# Fitting a minibinder to a greasy patch ringed with charge

A hydrophobic patch bordered by charged side chains poses a two-part problem. A binder must shield the oily surface from water while leaving the nearby charges solvated or suitably paired. This site, on a DNA alkylation repair enzyme from the Terrabacteria group, set leucine, methionine and aromatic rings among lysine, arginine and aspartate.

The target sequence, possibly a single domain of the enzyme: MDTKILLKLLEDQADPAKVPAMEAYMKNKFSLLGVQKPILKKIEREFFKSFIKNPIDWTFVEECWQQPYREFQYIAMDYLDKKKKELRPEDFPKLKELA

The starting minibinder, 94 residues long: MSPEERRMEKARRLIKEWEREVEGMPEESRKLLKLLINVIKSMVDKGFDKELITGMARNVKIALIKEAKEKGLPKYVIDFIRRVVRQLEEALSQ

All structures and outcomes here were computed, so the verdicts reflect predictions rather than measured binding.

In the starting model, the binder's second and third helices lay across target M77, L80, F92 and L95, while the loop between them reached target K37, W65, R70 and Y74. A script chose the changes, and each mutant was built from and compared with the best design so far, called the working design.

## Mutant 1: E17R

According to the prediction, E17R made the binder no better or worse at holding the target. The change reversed a charge on the binder's first helix, but neither glutamate nor arginine made lasting contact with the target, which probably explains the indifference. It was not kept.

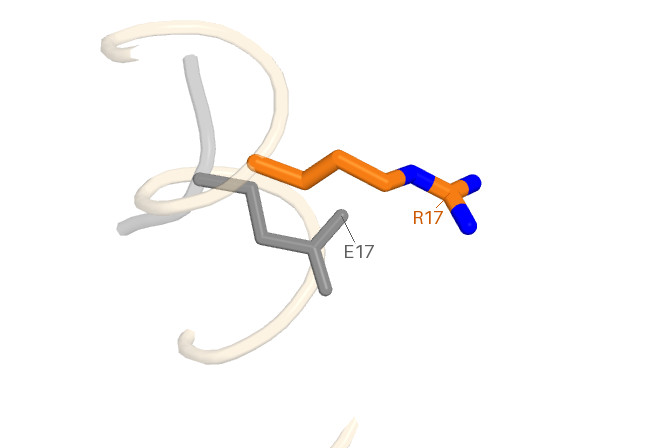
E17R, with the old side chain gray and the new one orange; target residues, blue in these close-ups, are too distant to appear here. In every panel, a dashed line is a polar contact in that particular model; some don't hold up in repeat predictions, and the text doesn't count them.

## Mutant 2: D49G

D49G was expected to weaken the complex. Binder D49, in the loop, had formed a salt bridge with target K37, and the glycine mutant could not be placed reliably on the target. Losing the charge pair, making the loop more flexible, or both could account for this. The aspartate stayed.

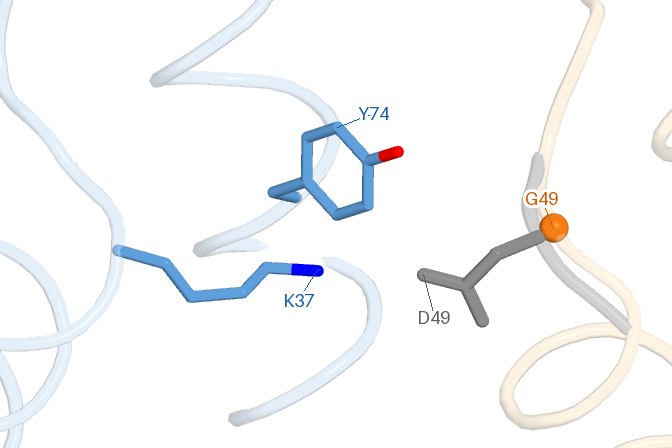
D49G, overlaid on the earlier pose beside target K37 and Y74.

## Mutant 3: D49E/M56E

Grafting D49E/M56E onto the working design loosened its predicted grip, and the pair was dropped. No dependable binding arrangement emerged. D49E preserved the charge facing target K37 but lengthened the side chain, while M56E put a carboxylate where the third helix had rested against target M77 and L80. Burying that charge was a plausible cost, though neither change was tested alone.

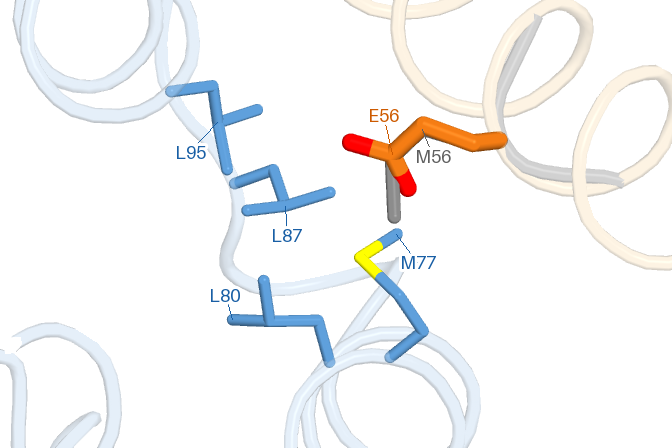
M56E, overlaid on the earlier pose among target M77, L80, L87 and L95.

## Mutant 4: N59E

With N59E, the binder was predicted to hold the target about as well as before. On the third helix, binder N59 had hydrogen-bonded to target D81 and leaned against K84. Glutamate retained only the K84 contact, and binder L52 lost touch with target M77. The hydrogen bond seemed dispensable, but with no gain, asparagine remained.

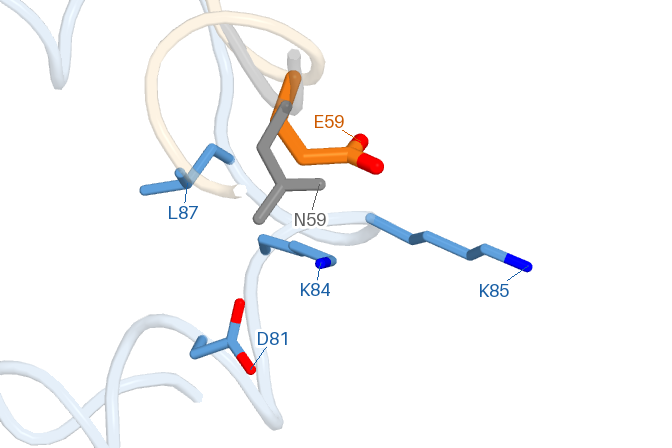
N59E near target D81, K84, K85 and L87.

## Mutant 5: K46G

K46G was expected to leave the strength of the complex essentially unchanged. Binder K46, on the second helix, had lain against target W65 and A99, whereas glycine only grazed A99. The long lysine side chain apparently contributed little, and the working design stood.

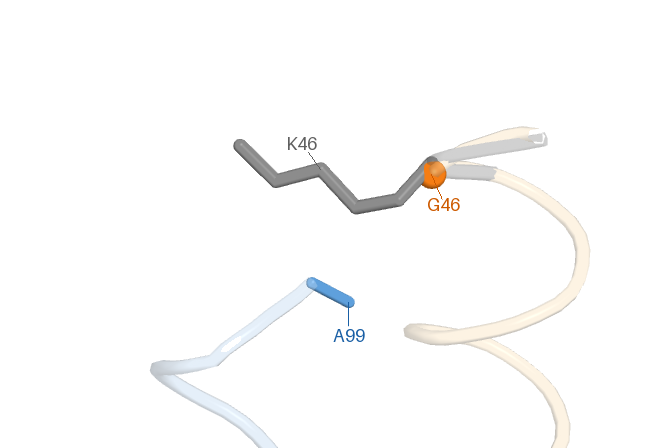
K46G beside target A99, with the old binder overlaid on the new pose.

## Mutant 6: E5M

Adding E5M left the modelled grip much as it was. The binder's first helix lost its salt bridge to target K27, and methionine found no stable partner. Meanwhile, binder K46 gained a hydrogen bond to the backbone of target A99. That may have compensated, or the bridge may have been worth little, as is common for ion pairs exposed to water. E5M was set aside.

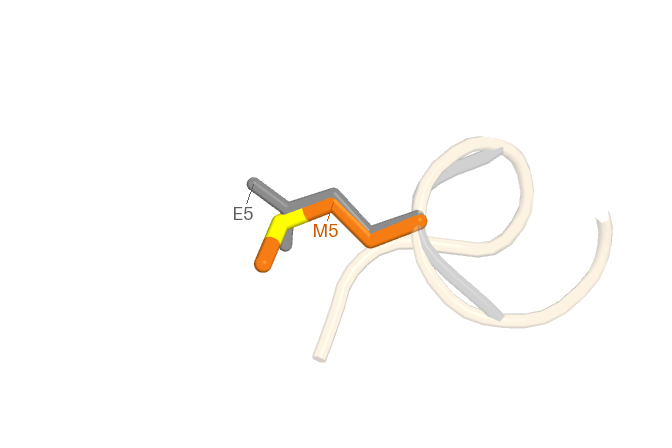
E5M, with the old binder overlaid on the new pose and no target residue near enough to draw.

## Mutant 7: M43I

The prediction rated M43I neither better nor worse at holding the target. Binder M43, on the second helix, had reached target M77, but the shorter, branched isoleucine merely brushed A99. Elsewhere, binder D49 gained a salt bridge to target R70, and binder N59 settled against target D81. These shifts may have offset one another, and the change was not adopted.

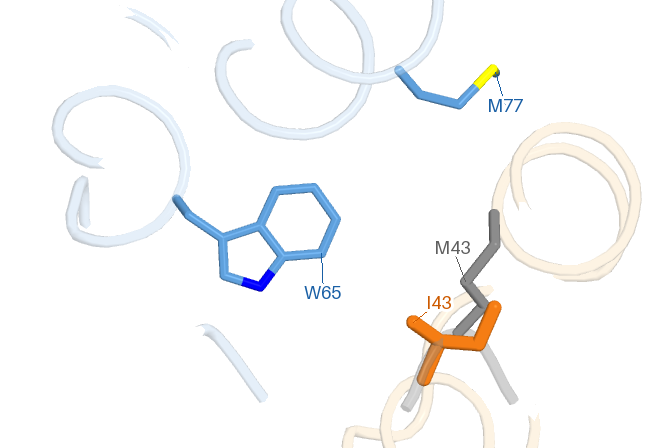
M43I with target W65 and M77.

## Mutant 8: K46S/A63E

K46S/A63E was expected to give a weaker complex, and it was discarded. Binder K46 had touched target W65 and A99, and binder A63, on the third helix, had sat against target F92. The mutant's placement was uncertain. Since glycine had been tolerated at position 46, the likelier trouble was a larger, charged residue beside the aromatic ring, although A63E was not isolated.

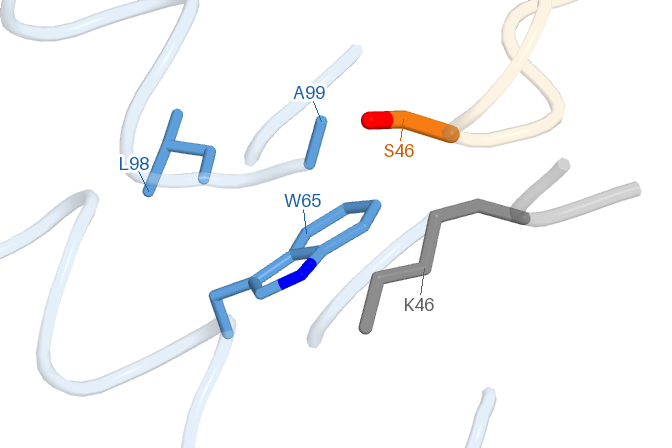
K46S near target W65, L98 and A99.

## Mutant 9: L35E/K46M

Grafting on L35E/K46M greatly improved the predicted grip, and this mutant became the working design. Binder L35, on the second helix, had contacted target F92 and P93. Glutamate stayed against F92 and added a salt bridge to target K96, a sensible fit for a side chain with a nonpolar stem and a charged tip. Binder M46 gave up lysine's contact with target W65 and only skimmed A99.

The wider interface shifted too. Binder V39 gained contact with target F92, binder M43 met target W65, and binder D49 paired with target R70. Binder N38, L52 and A63 lost their close contacts with target K96, M77 and F92, respectively. With both changes arriving together, neither could claim the gain alone.

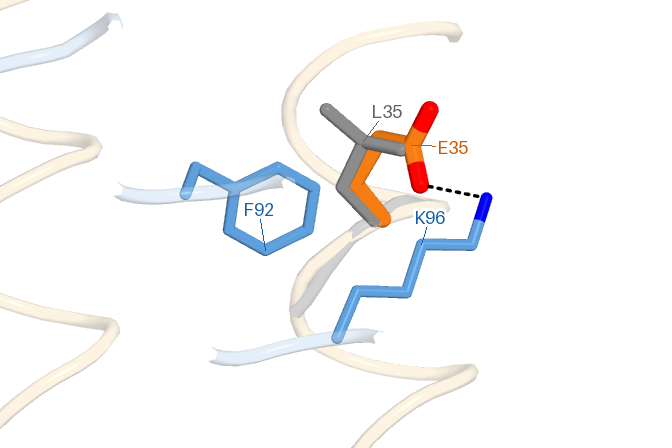
L35E with target F92 and K96, the old binder overlaid on the new pose.

## Mutant 10: V60G

According to the prediction, V60G made the binder far worse at holding the target. On the third helix, binder V60 had nestled against target F92 and L95. Glycine hardly reached F92, and the binder took up a different position. Glycine both removes hydrophobic bulk and tends to destabilize helices, and this design apparently could not absorb the loss. Valine was retained.

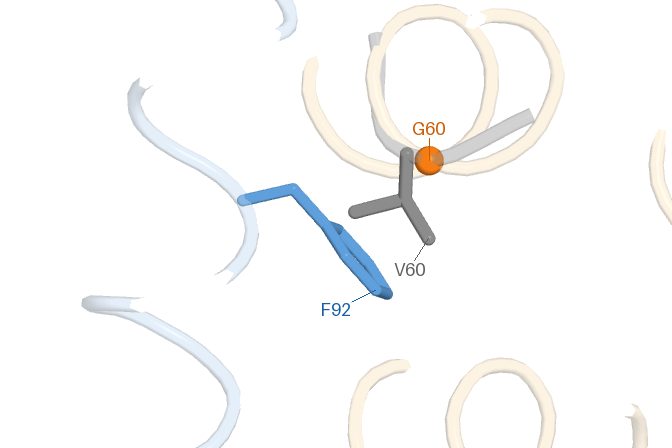
V60G beside target F92, with the old binder overlaid on the new pose.

## Mutant 11: E35K/N59S

E35K/N59S was expected to weaken the complex severely, and it was rejected. The model offered no trustworthy arrangement to inspect. E35K replaced the partner of target K96 with a like charge, while N59S shortened a binder residue that by now lay against target L80, L87 and L95. Repulsion and lost packing were both plausible causes.

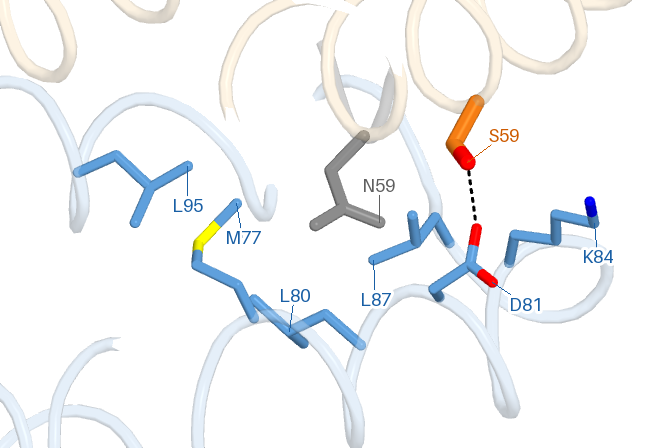
N59S among target M77, L80, D81, K84, L87 and L95.

## Mutant 12: L33A

Introducing L33A left the computed grip about the same. Neither leucine nor alanine at this second-helix position engaged the target consistently, so trimming it probably removed little of use to the interface. Binder V39 traded contact with target K96 for A99, and the change was not carried forward.

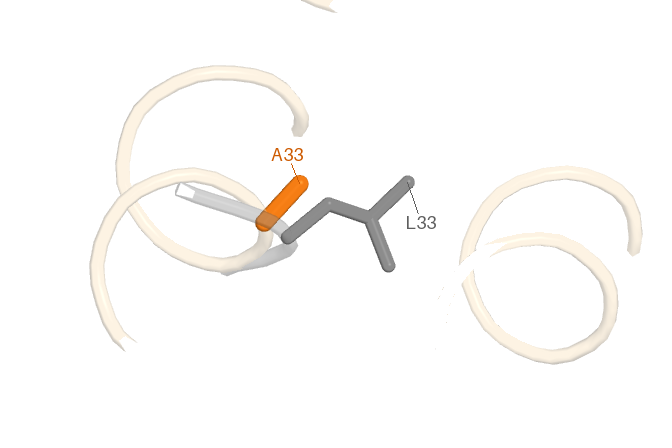
L33A, with no target residue close enough to show.

## Mutant 13: F48I/A63R

F48I/A63R was predicted to make the binder much worse at holding the target. The mutant had no convincing docked position. In the binder's loop, F48I removed an aromatic ring that had rested on target W65. A63R put a long, positive side chain where alanine had lightly touched target R88, P89, F92 and L95. Lost ring contact, crowding or repulsion could each have contributed, and neither change was kept.

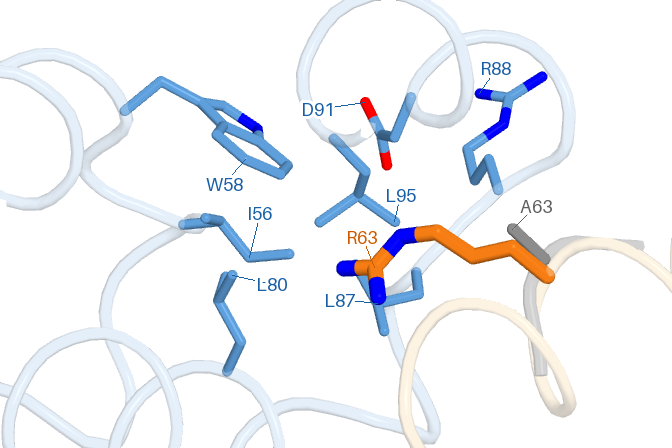
A63R, overlaid on the earlier pose near target residues including L80, L87, R88, D91 and L95.

## Mutant 14: N59L

N59L was expected to strengthen the complex, and it joined L35E/K46M in the working design. Binder N59 had held a polar amide against target L80, L87 and L95. Leucine, similar in size but nonpolar, kept those neighbors and added target M77. It probably suited this oily pocket because it could be buried without leaving hydrogen-bonding groups unsatisfied.

Around it, binder V39 and L52 gained contact with target A99 and M77, respectively, while binder M43, I62 and E70 drew away from target W65, L87 and P89.

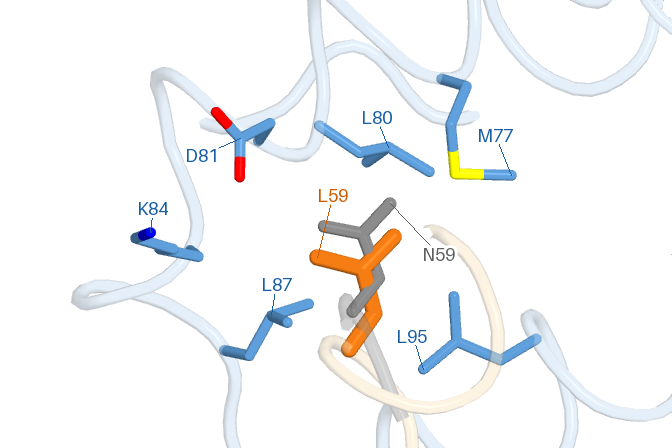
N59L among target M77, L80, D81, K84, L87 and L95.

## Mutant 15: G55T/V60G

Grafting G55T/V60G onto the new working design left its predicted grip about unchanged, so the pair was not adopted. Glycine at binder position 60 made only glancing contact with target F92 and L95. Earlier on the same helix, binder T55 settled against target M77 as binder L59 lost that contact, and binder S42 met target A99.

V60G had been very costly in mutant 10. Here the threonine, the leucine now at position 59, or both may have made up for it. The price of a change can depend on its neighbors.

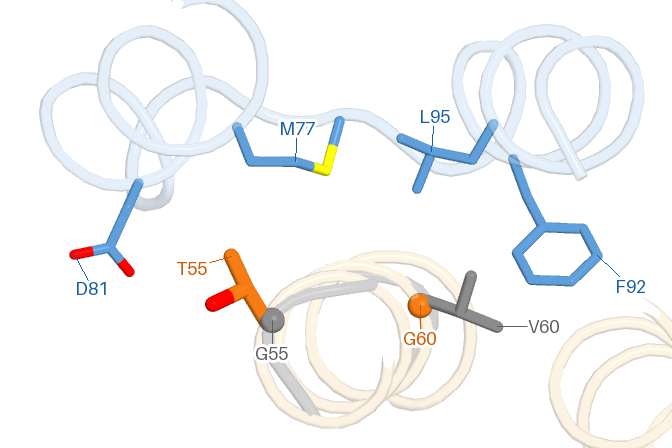
G55T and V60G with target M77, D81, F92 and L95.

## Mutant 16: E35S/E70Q

By the prediction, E35S/E70Q neither helped nor hurt the binder's hold. Binder S35 still touched target F92 but formed no salt bridge with K96. On the third helix, binder Q70 grazed target P89 just as glutamate had. The bridge therefore looked unnecessary in this design, a reason not to credit it with the whole gain in mutant 9. Both glutamates stayed.

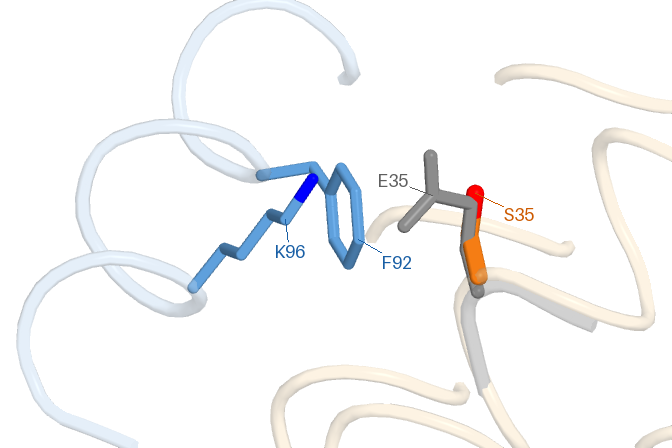
E35S beside target F92 and K96.

## Mutant 17: D49A/K66V

D49A/K66V was expected to weaken the complex and was dropped. By this stage, binder D49 lay against target Y74 and hydrogen-bonded to it, whereas alanine scarcely reached target R70 or Y74. Binder K66, on the third helix, had hydrogen-bonded to the backbone of target K85 and L87, and valine preserved only its contact with P89.

Binder L52 also lost touch with target R70. A new salt bridge between binder E70 and target R88 apparently could not cover these losses.

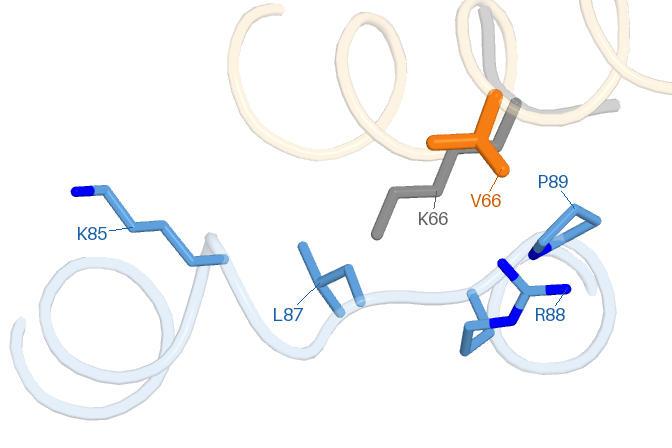
K66V near target K85, L87, R88 and P89.

## Mutant 18: E35D/E70Y

Adding E35D/E70Y made no real difference to the modelled grip. The shorter aspartate at binder position 35 maintained both the contact with target F92 and the bridge to K96. Binder Y70 found no regular partner, where glutamate had only brushed target P89, and binder I62 regained target L87. Little of importance seemed to change, and the pair was passed over.

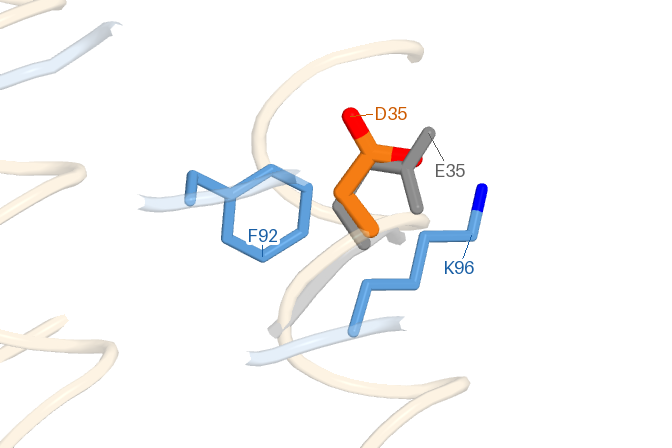
E35D with target F92 and K96.

## Mutant 19: D49I/K66L

According to the prediction, D49I/K66L made the binder worse at holding the target. Binder I49 lay against target M26, R70 and Y74, binder L66 stayed on target P89, and binder I62 reached target L87. However, the hydrogen bonds to target Y74 and to the K85 and L87 backbone were gone. Extra nonpolar contact seemed a poor substitute, though the cost could not be divided between the positions. The pair was not kept.

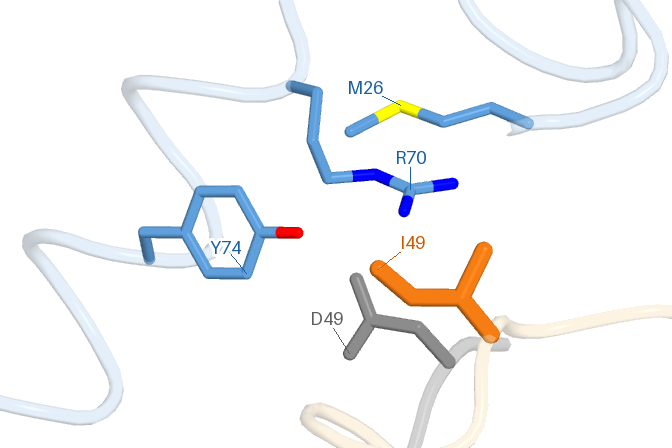
D49I among target M26, R70 and Y74.

## What this target wants from a binder

The best design overall was mutant 14, which carried L35E/K46M/N59L. It was predicted to bind far better than the starting design, and its interface was modelled with confidence.

Its sequence: MSPEERRMEKARRLIKEWEREVEGMPEESRKLLKELINVIKSMVDMGFDKELITGMARLVKIALIKEAKEKGLPKYVIDFIRRVVRQLEEALSQ

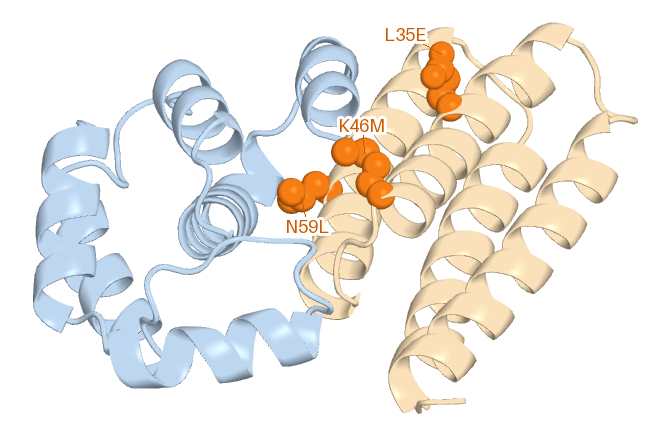
The final complex, with the target pale blue, the binder pale orange and the side chains changed from the start shown as orange spheres.

The predictions favored a nonpolar center built on the binder's third helix. Binder L52, M56, L59, V60 and L64 covered a strip running from target Y74 through M77, L80 and L95 to F92, with binder V39 alongside and binder F48 on target W65. Leucine at position 59 was the only gain traced to a single change. Valine was the safer choice at position 60, since glycine was tolerated only alongside T55 and L59.

At the edges, the predictions favored polar side chains: aspartate at binder position 49, next to target Y74, and lysine at binder position 66, reaching the target's backbone. Every mutant that replaced either fared worse, although only D49G was tested alone. Binder position 35, beside target F92 and K96, accepted glutamate, aspartate or serine.

The predictions argued against glycine at binder position 49 and, on evidence from paired changes only, against a charge at positions 56 or 63, lysine at 35, serine at 59 and loss of the ring at 48. Changes at binder positions 5, 17, 33, 43 and 70 made little difference, as did glycine at 46. Overall, the favored binder filled the greasy center with nonpolar side chains and kept its hydrogen-bonding partners at the rim.